Designing a nanobody against an actinomycete DNA-binding protein

A proline lies at the centre of this site on an actinomycete DNA-binding protein, ringed by aromatic side chains from the starting nanobody.

Target: MWLSRYEHFSSGRDASYTGQHYVVVLQHGNRLTVRSLPGSSDSPLAMDLEVDGHVATGTWTEQTAADGYYRGARYHGAIQLLVEPTGRRMTGKWVGFGKEFDVNSGPWELVFQDASTTKATLEAYNRRPGA

Starting nanobody: QVQLQESGGGLVQAGGSLRLSCAASGNVSNIVFMGWYRQAPGKEREFVASISSSGSTNYADSVKGRFTISRDNAKNTVYLQMNSLKPEDTAVYYCAVWILYEDGPPELEVYWGQGTQVTVSS

All structures and binding outcomes here are computed, with none measured in the lab. Numbering is sequential along each chain, not by antibody convention. Swaps are always in the nanobody, and target residues are labelled as such. Each variant is built on the reference, the best design so far.

1. S52N+S53A+E109D. In CDR2, S52 hydrogen-bonds to target E123 and S53 grazes target K119; in CDR3, E109 forms salt bridges with target R31 and R35. The set is predicted to underperform the reference. N52 bonds to target N126 instead, and D109 loses both bridges, perhaps for lack of reach.

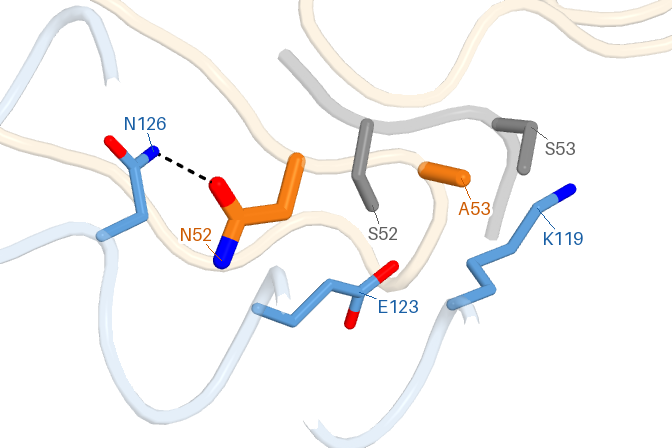
S52N+S53A near target K119, E123 and N126, with old side chains gray, new ones orange and target residues blue. Dashes in these pictures mark polar contacts in a single prediction; only those that persist from model to model count as bonds in the text.

2. F33Y+S52R+S53M. Besides the two serines, this changes CDR1's F33, which rests against target P38 (the central proline), L122, E123 and N126. Versus the reference, predicted binding is far worse. No reliable pose emerges, so crowding near target E123 is only a guess.

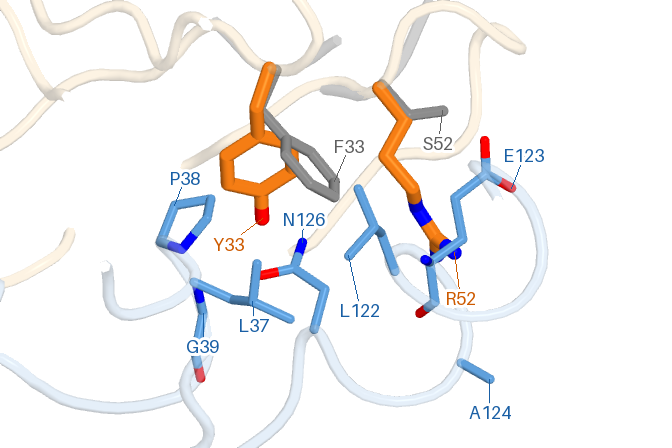
F33Y+S52R laid onto the reference pose, near target P38, L122 and E123.

3. N30Y+S52R+S54N. CDR1's N30 hydrogen-bonds to target K119, and both serines to target E123. The variant's predicted binding falls far below the reference's. Its placement is again uncertain. Arginine could complement the glutamate, but may be too bulky at 52.

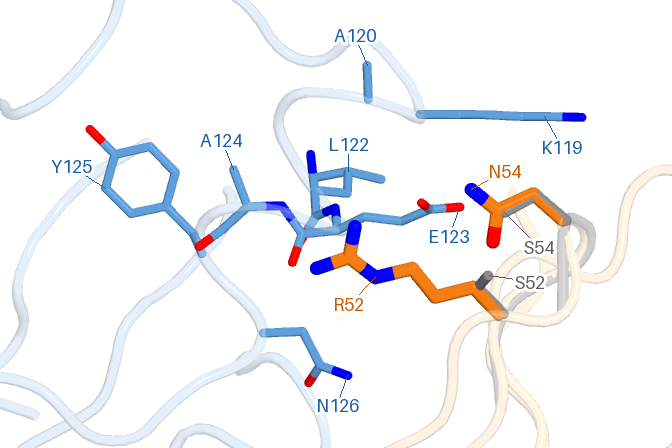
S52R+S54N laid onto the reference pose, near target K119, E123 and N126.

4. V32I+S54Y+P105N. V32 touches target K119, S54 bonds to target E123, and CDR3's P105 lies against target H28. The set's predicted standing is below the reference. Y54 trades its hydrogen bond for packing, and nanobody P106 leaves target L26; either loss could matter.

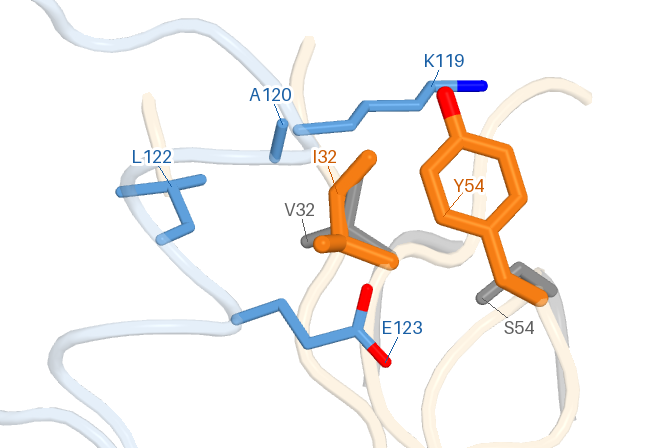
S54Y+V32I near target K119, L122 and E123.

5. S52T+P105G+L108F. S52 and P105 meet target E123 and H28, while L108 covers target V24 and R35. Versus the reference, the variant is predicted to bind about equally well. F108 also reaches target L37 and L122, possibly offsetting T52's lost hydrogen bond and G105's looser contact. The reference stays.

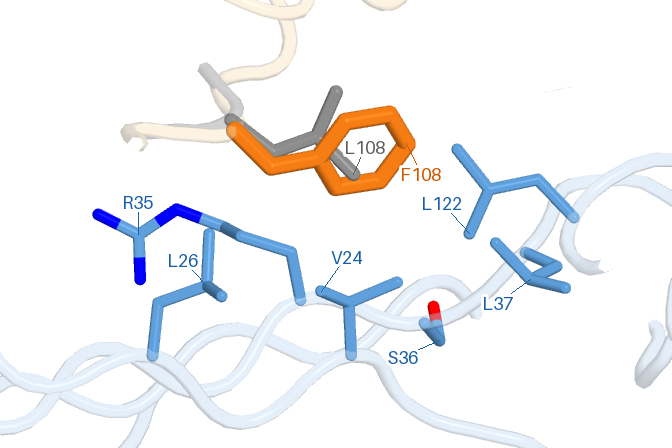
L108F near target V24, R35, L37 and L122.

6. N58T+P105Y+L108R. CDR2's N58 bonds to the backbone of target N126; P105 and L108 sit on the target's strands. The variant's predicted binding underperforms the reference. T58 keeps its bond, but the pose shifts and R108 finds no lasting contact. A positive charge probably suits neither greasy target V24 nor positive R35.

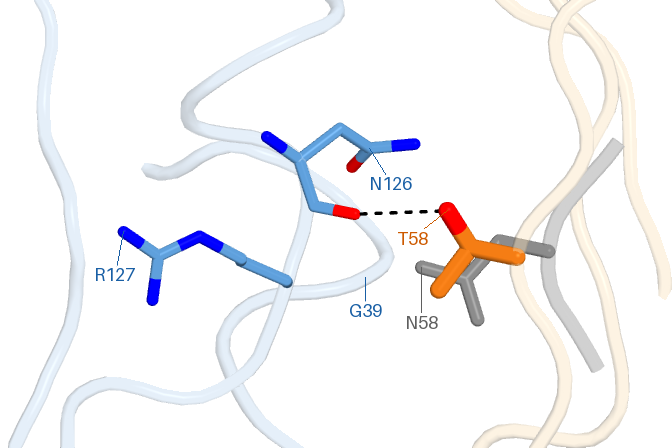
N58T near target G39, N126 and R127.

7. S52L+P105G+L108G. The old residues touch target E123, H28, and V24 and R35, respectively. The set is predicted to stand far below the reference, and no dependable pose results. P105G was tolerated in variant 5, so suspicion falls on leucine's bulk at 52 or the missing side chain at 108.

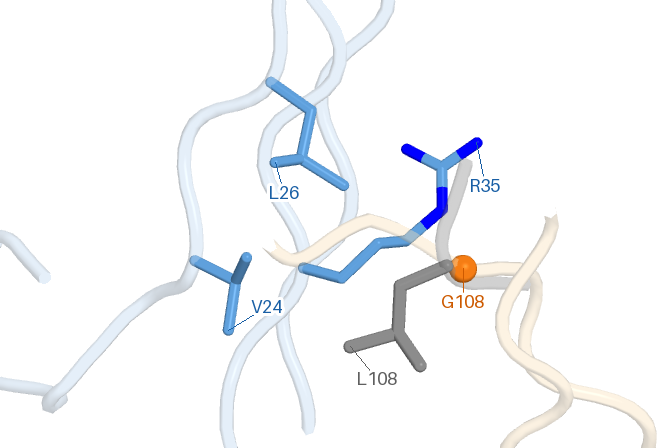
L108G laid onto the reference pose, near target V24, L26 and R35.

8. F33H+S52T+E107L. F33 and S52 share target E123, and CDR3's E107 pairs with target R31. Versus the reference, binding is expected to be far worse. The pose is unresolved. With S52T tolerated earlier, the likelier causes are a more polar ring at 33 or the lost charge at 107.

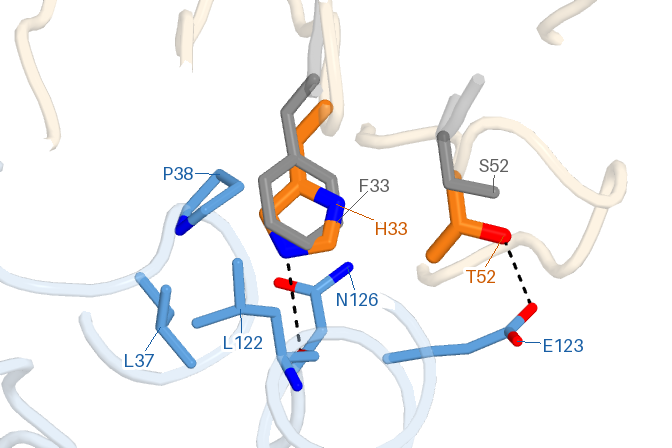
F33H+S52T near target P38, L122 and E123.

9. D103E+G104P+E107D. In CDR3, D103 and G104 have no steady partner, while E107 pairs with target R31. The variant's predicted binding far outperforms the reference. D107 touches target T33 and takes over the bridge to target R35 from nanobody E109. P104 only brushes target H28 but may stiffen the loop, and E103 remains free. The credit cannot be divided, and all three swaps enter the new reference.

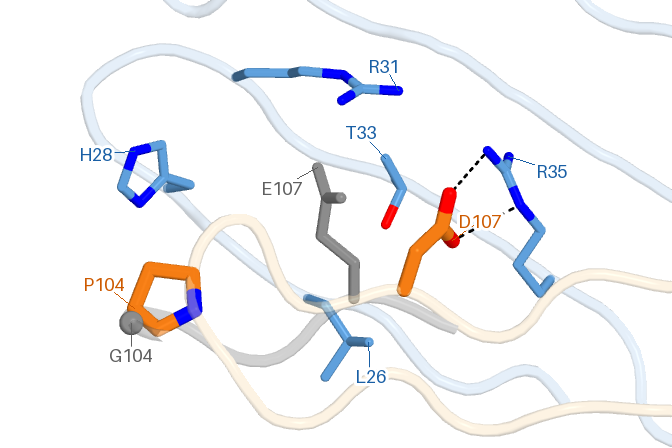
E107D+G104P near target H28, R31, T33 and R35.

10. P106A+D107V+L108F. P106 lies on target L26, D107 pairs with target R35, and L108 covers target V24 and R35. The set is predicted to underperform the reference. The pose moves, and V107 meets target H28 instead. F108 broadens its contacts as before, apparently without making up for the lost aspartate or proline.

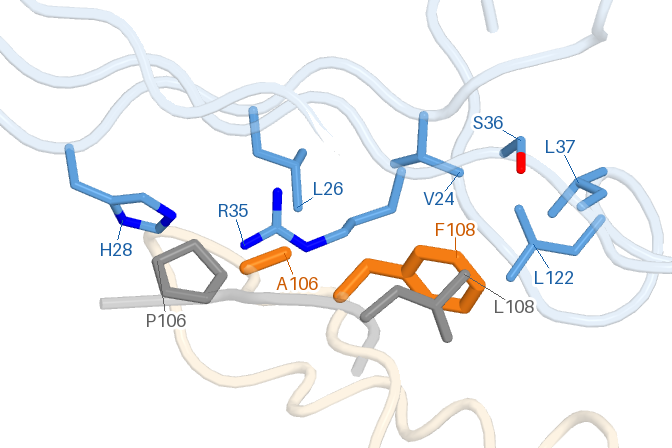
L108F+P106A near target V24, L26, H28 and R35.

11. S53R+P105L+D107A. S53 skims target K119 and E123, P105 touches target H28, and D107 bridges to target R35. Versus the reference, the variant is predicted to bind far worse. R53 brings like charge near target K119, and both A107 and nanobody L108 lose hold of target R35, plausibly loosening CDR3.

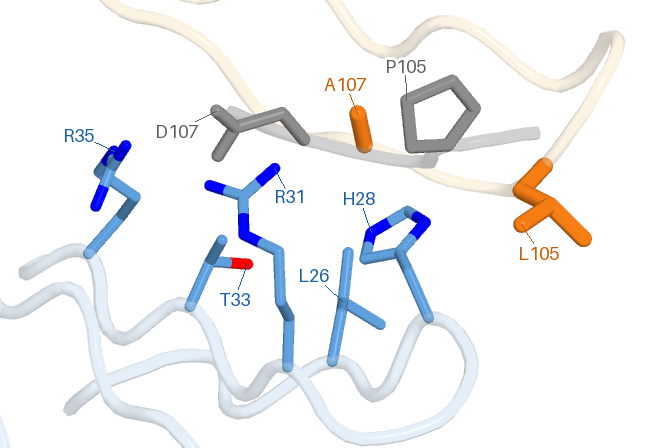
D107A+P105L near target H28, T33 and R35.

12. V32I+S52R+N58S. V32 lightly touches target K119 and L122; S52 and N58 bond to target E123 and N126. The variant's predicted binding trails the reference by a wide margin. As with every S52R variant, no convincing pose appears, which suggests too little room at 52.

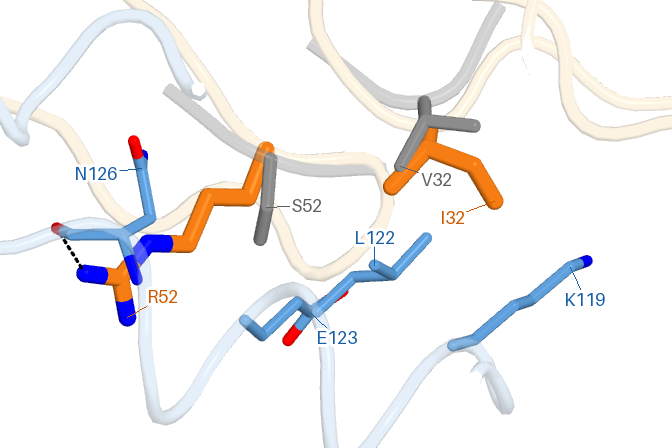
S52R+V32I near target K119, L122, E123 and N126.

13. S56I+N58T+D107G. CDR2's S56 touches target E123, N58 bonds to target N126, and D107 meets target T33 and R35. The set's predicted standing is far below the reference. I56 and T58 keep their contacts, whereas G107 loses both and nanobody P106 slips off target L26. Position 107 is the likeliest cause.

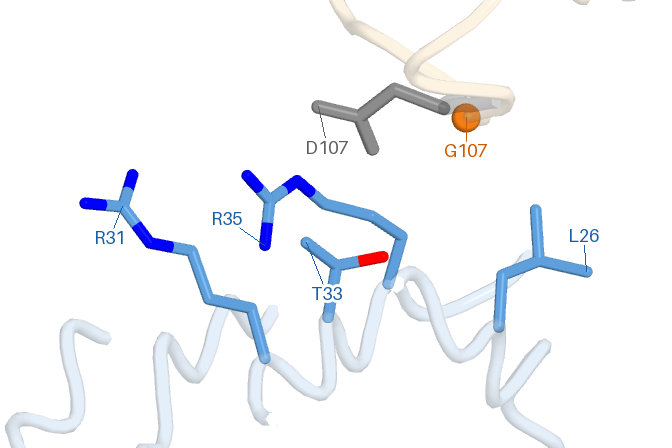
D107G near target L26, T33 and R35.

14. F33N+S52A+S53A. F33 spans target P38 and L122, and the serines face target E123. Versus the reference, predicted binding is far worse, with no trustworthy pose. Every variant replacing F33 has fared this way, hinting that its nonpolar ring matters, although each also changed position 52.

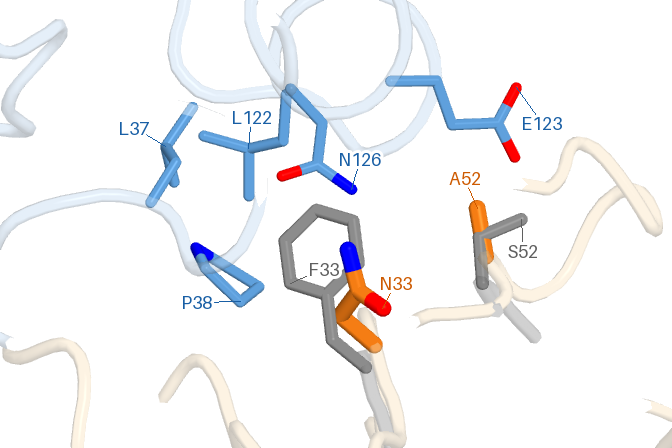
F33N+S52A near target P38, L122 and E123.

15. S52G+N58Y+W98F. S52 bonds to target E123, N58 to the backbone of target N126, and CDR3's W98 rests on target P38. The variant's predicted binding outperforms the reference. Y58 lies across target G39, R127 and R128, bonding to the last one's backbone, and F98 stays on the proline. G52 may make room, since nanobody S53 now bonds to target E123. All three swaps carry forward.

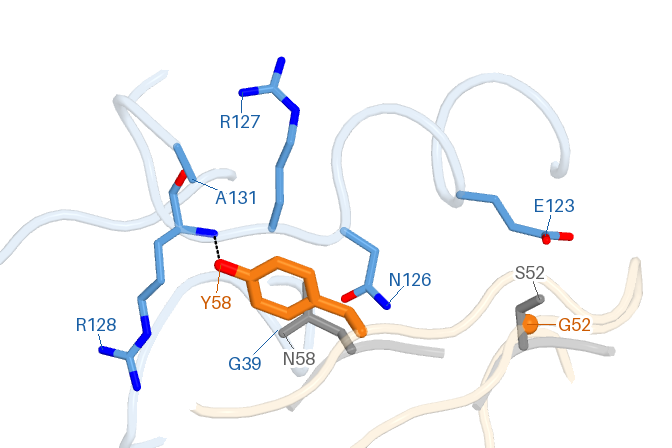
N58Y+S52G near target G39, E123, R127 and R128.

16. S53K+L100I+D107S. S53 bonds to target E123, CDR3's L100 grazes target T117, K119 and L122, and D107 pairs with target R35. The set is predicted to roughly match the reference, which stays. K53 nears the like charge of target K119 and S107 loses the bridge, yet new backbone bonds from nanobody P106 and L108 to target T33 and R35 may compensate. The acid at 107 thus seems replaceable.

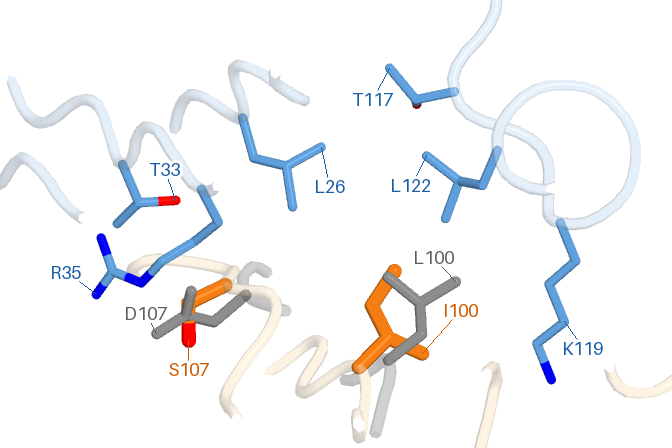
D107S+L100I near target T33, R35, K119 and L122.

17. G55P+Y58D+F98Y. CDR2's G55 skims target E123, Y58 covers target G39, R127 and R128, and F98 sits on target P38. Versus the reference, binding is expected to be far worse. D58 makes only glancing contacts despite the nearby arginines, while Y98 keeps its contact. Losing both packing and a hydrogen bond at 58 may contribute, as may proline strain at 55.

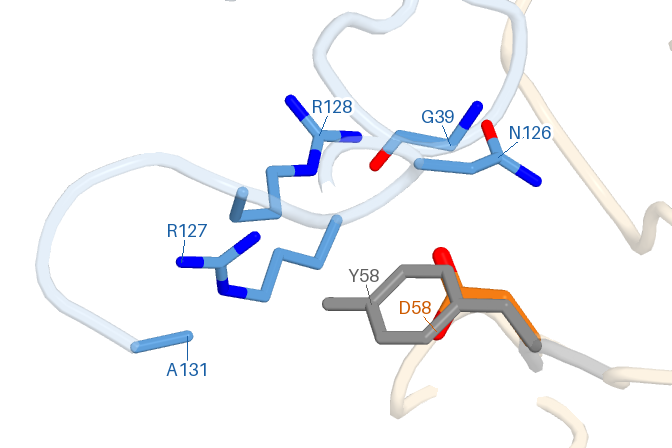
Y58D near target G39, N126, R127 and R128.

18. Y58N+E102T+E109R. Y58 lies along target R127 and R128; CDR3's E102 and E109 lack steady partners. The variant's predicted binding parallels the reference, which stays. N58 regains its bond to the backbone of target N126, and T102 and R109 remain free. Tyrosine alone therefore may not explain variant 15's gain.

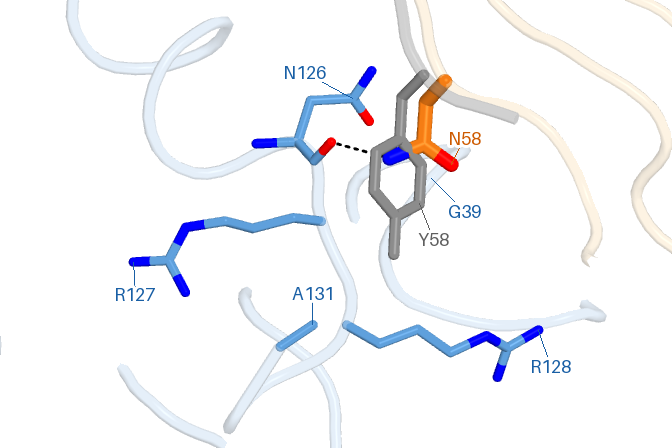
Y58N near target G39, N126, R127 and R128.

The best design is variant 15, carrying S52G+N58Y+W98F+D103E+G104P+E107D. It has a confidently modelled interface and is predicted to bind far better than the start.

Final nanobody: QVQLQESGGGLVQAGGSLRLSCAASGNVSNIVFMGWYRQAPGKEREFVASIGSSGSTYYADSVKGRFTISRDNAKNTVYLQMNSLKPEDTAVYYCAVFILYEEPPPDLEVYWGQGTQVTVSS

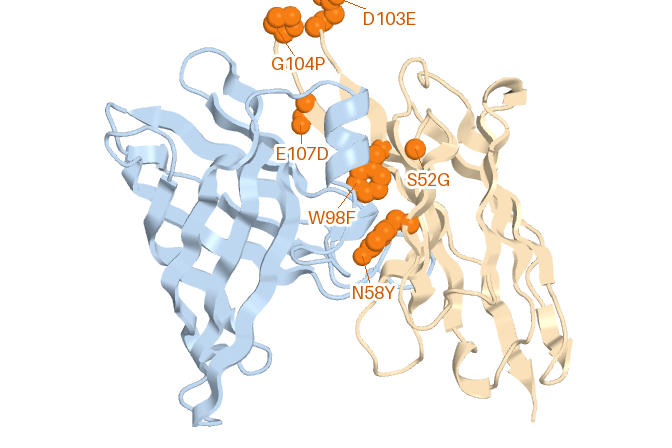
The final complex, target pale blue and nanobody pale orange, with side chains changed from the start as orange spheres.

The predictions favor aromatic rings around target P38, supplied by nanobody F33, Y37, F47 and F98. Target E123 suits a very small residue at 52, with serines at 53, 54 and 56 as hydrogen-bond donors. Position 58 does well with tyrosine or asparagine, each bonding to the target's backbone. Nanobody framework residues, including R45 and W112, add contacts with target T64 to A66 and P44.

On the target's strands, the predictions favor prolines at nanobody 104 to 106 against target H28 and L26, a short polar residue at 107 (aspartate, or possibly serine), and a hydrophobic one at 108 over target V24. They disfavor bulk at 52, replacing F33, glycine or nonpolar residues at 107, and arginine or glycine at 108. Because swaps always came in threes, each preference remains an inference.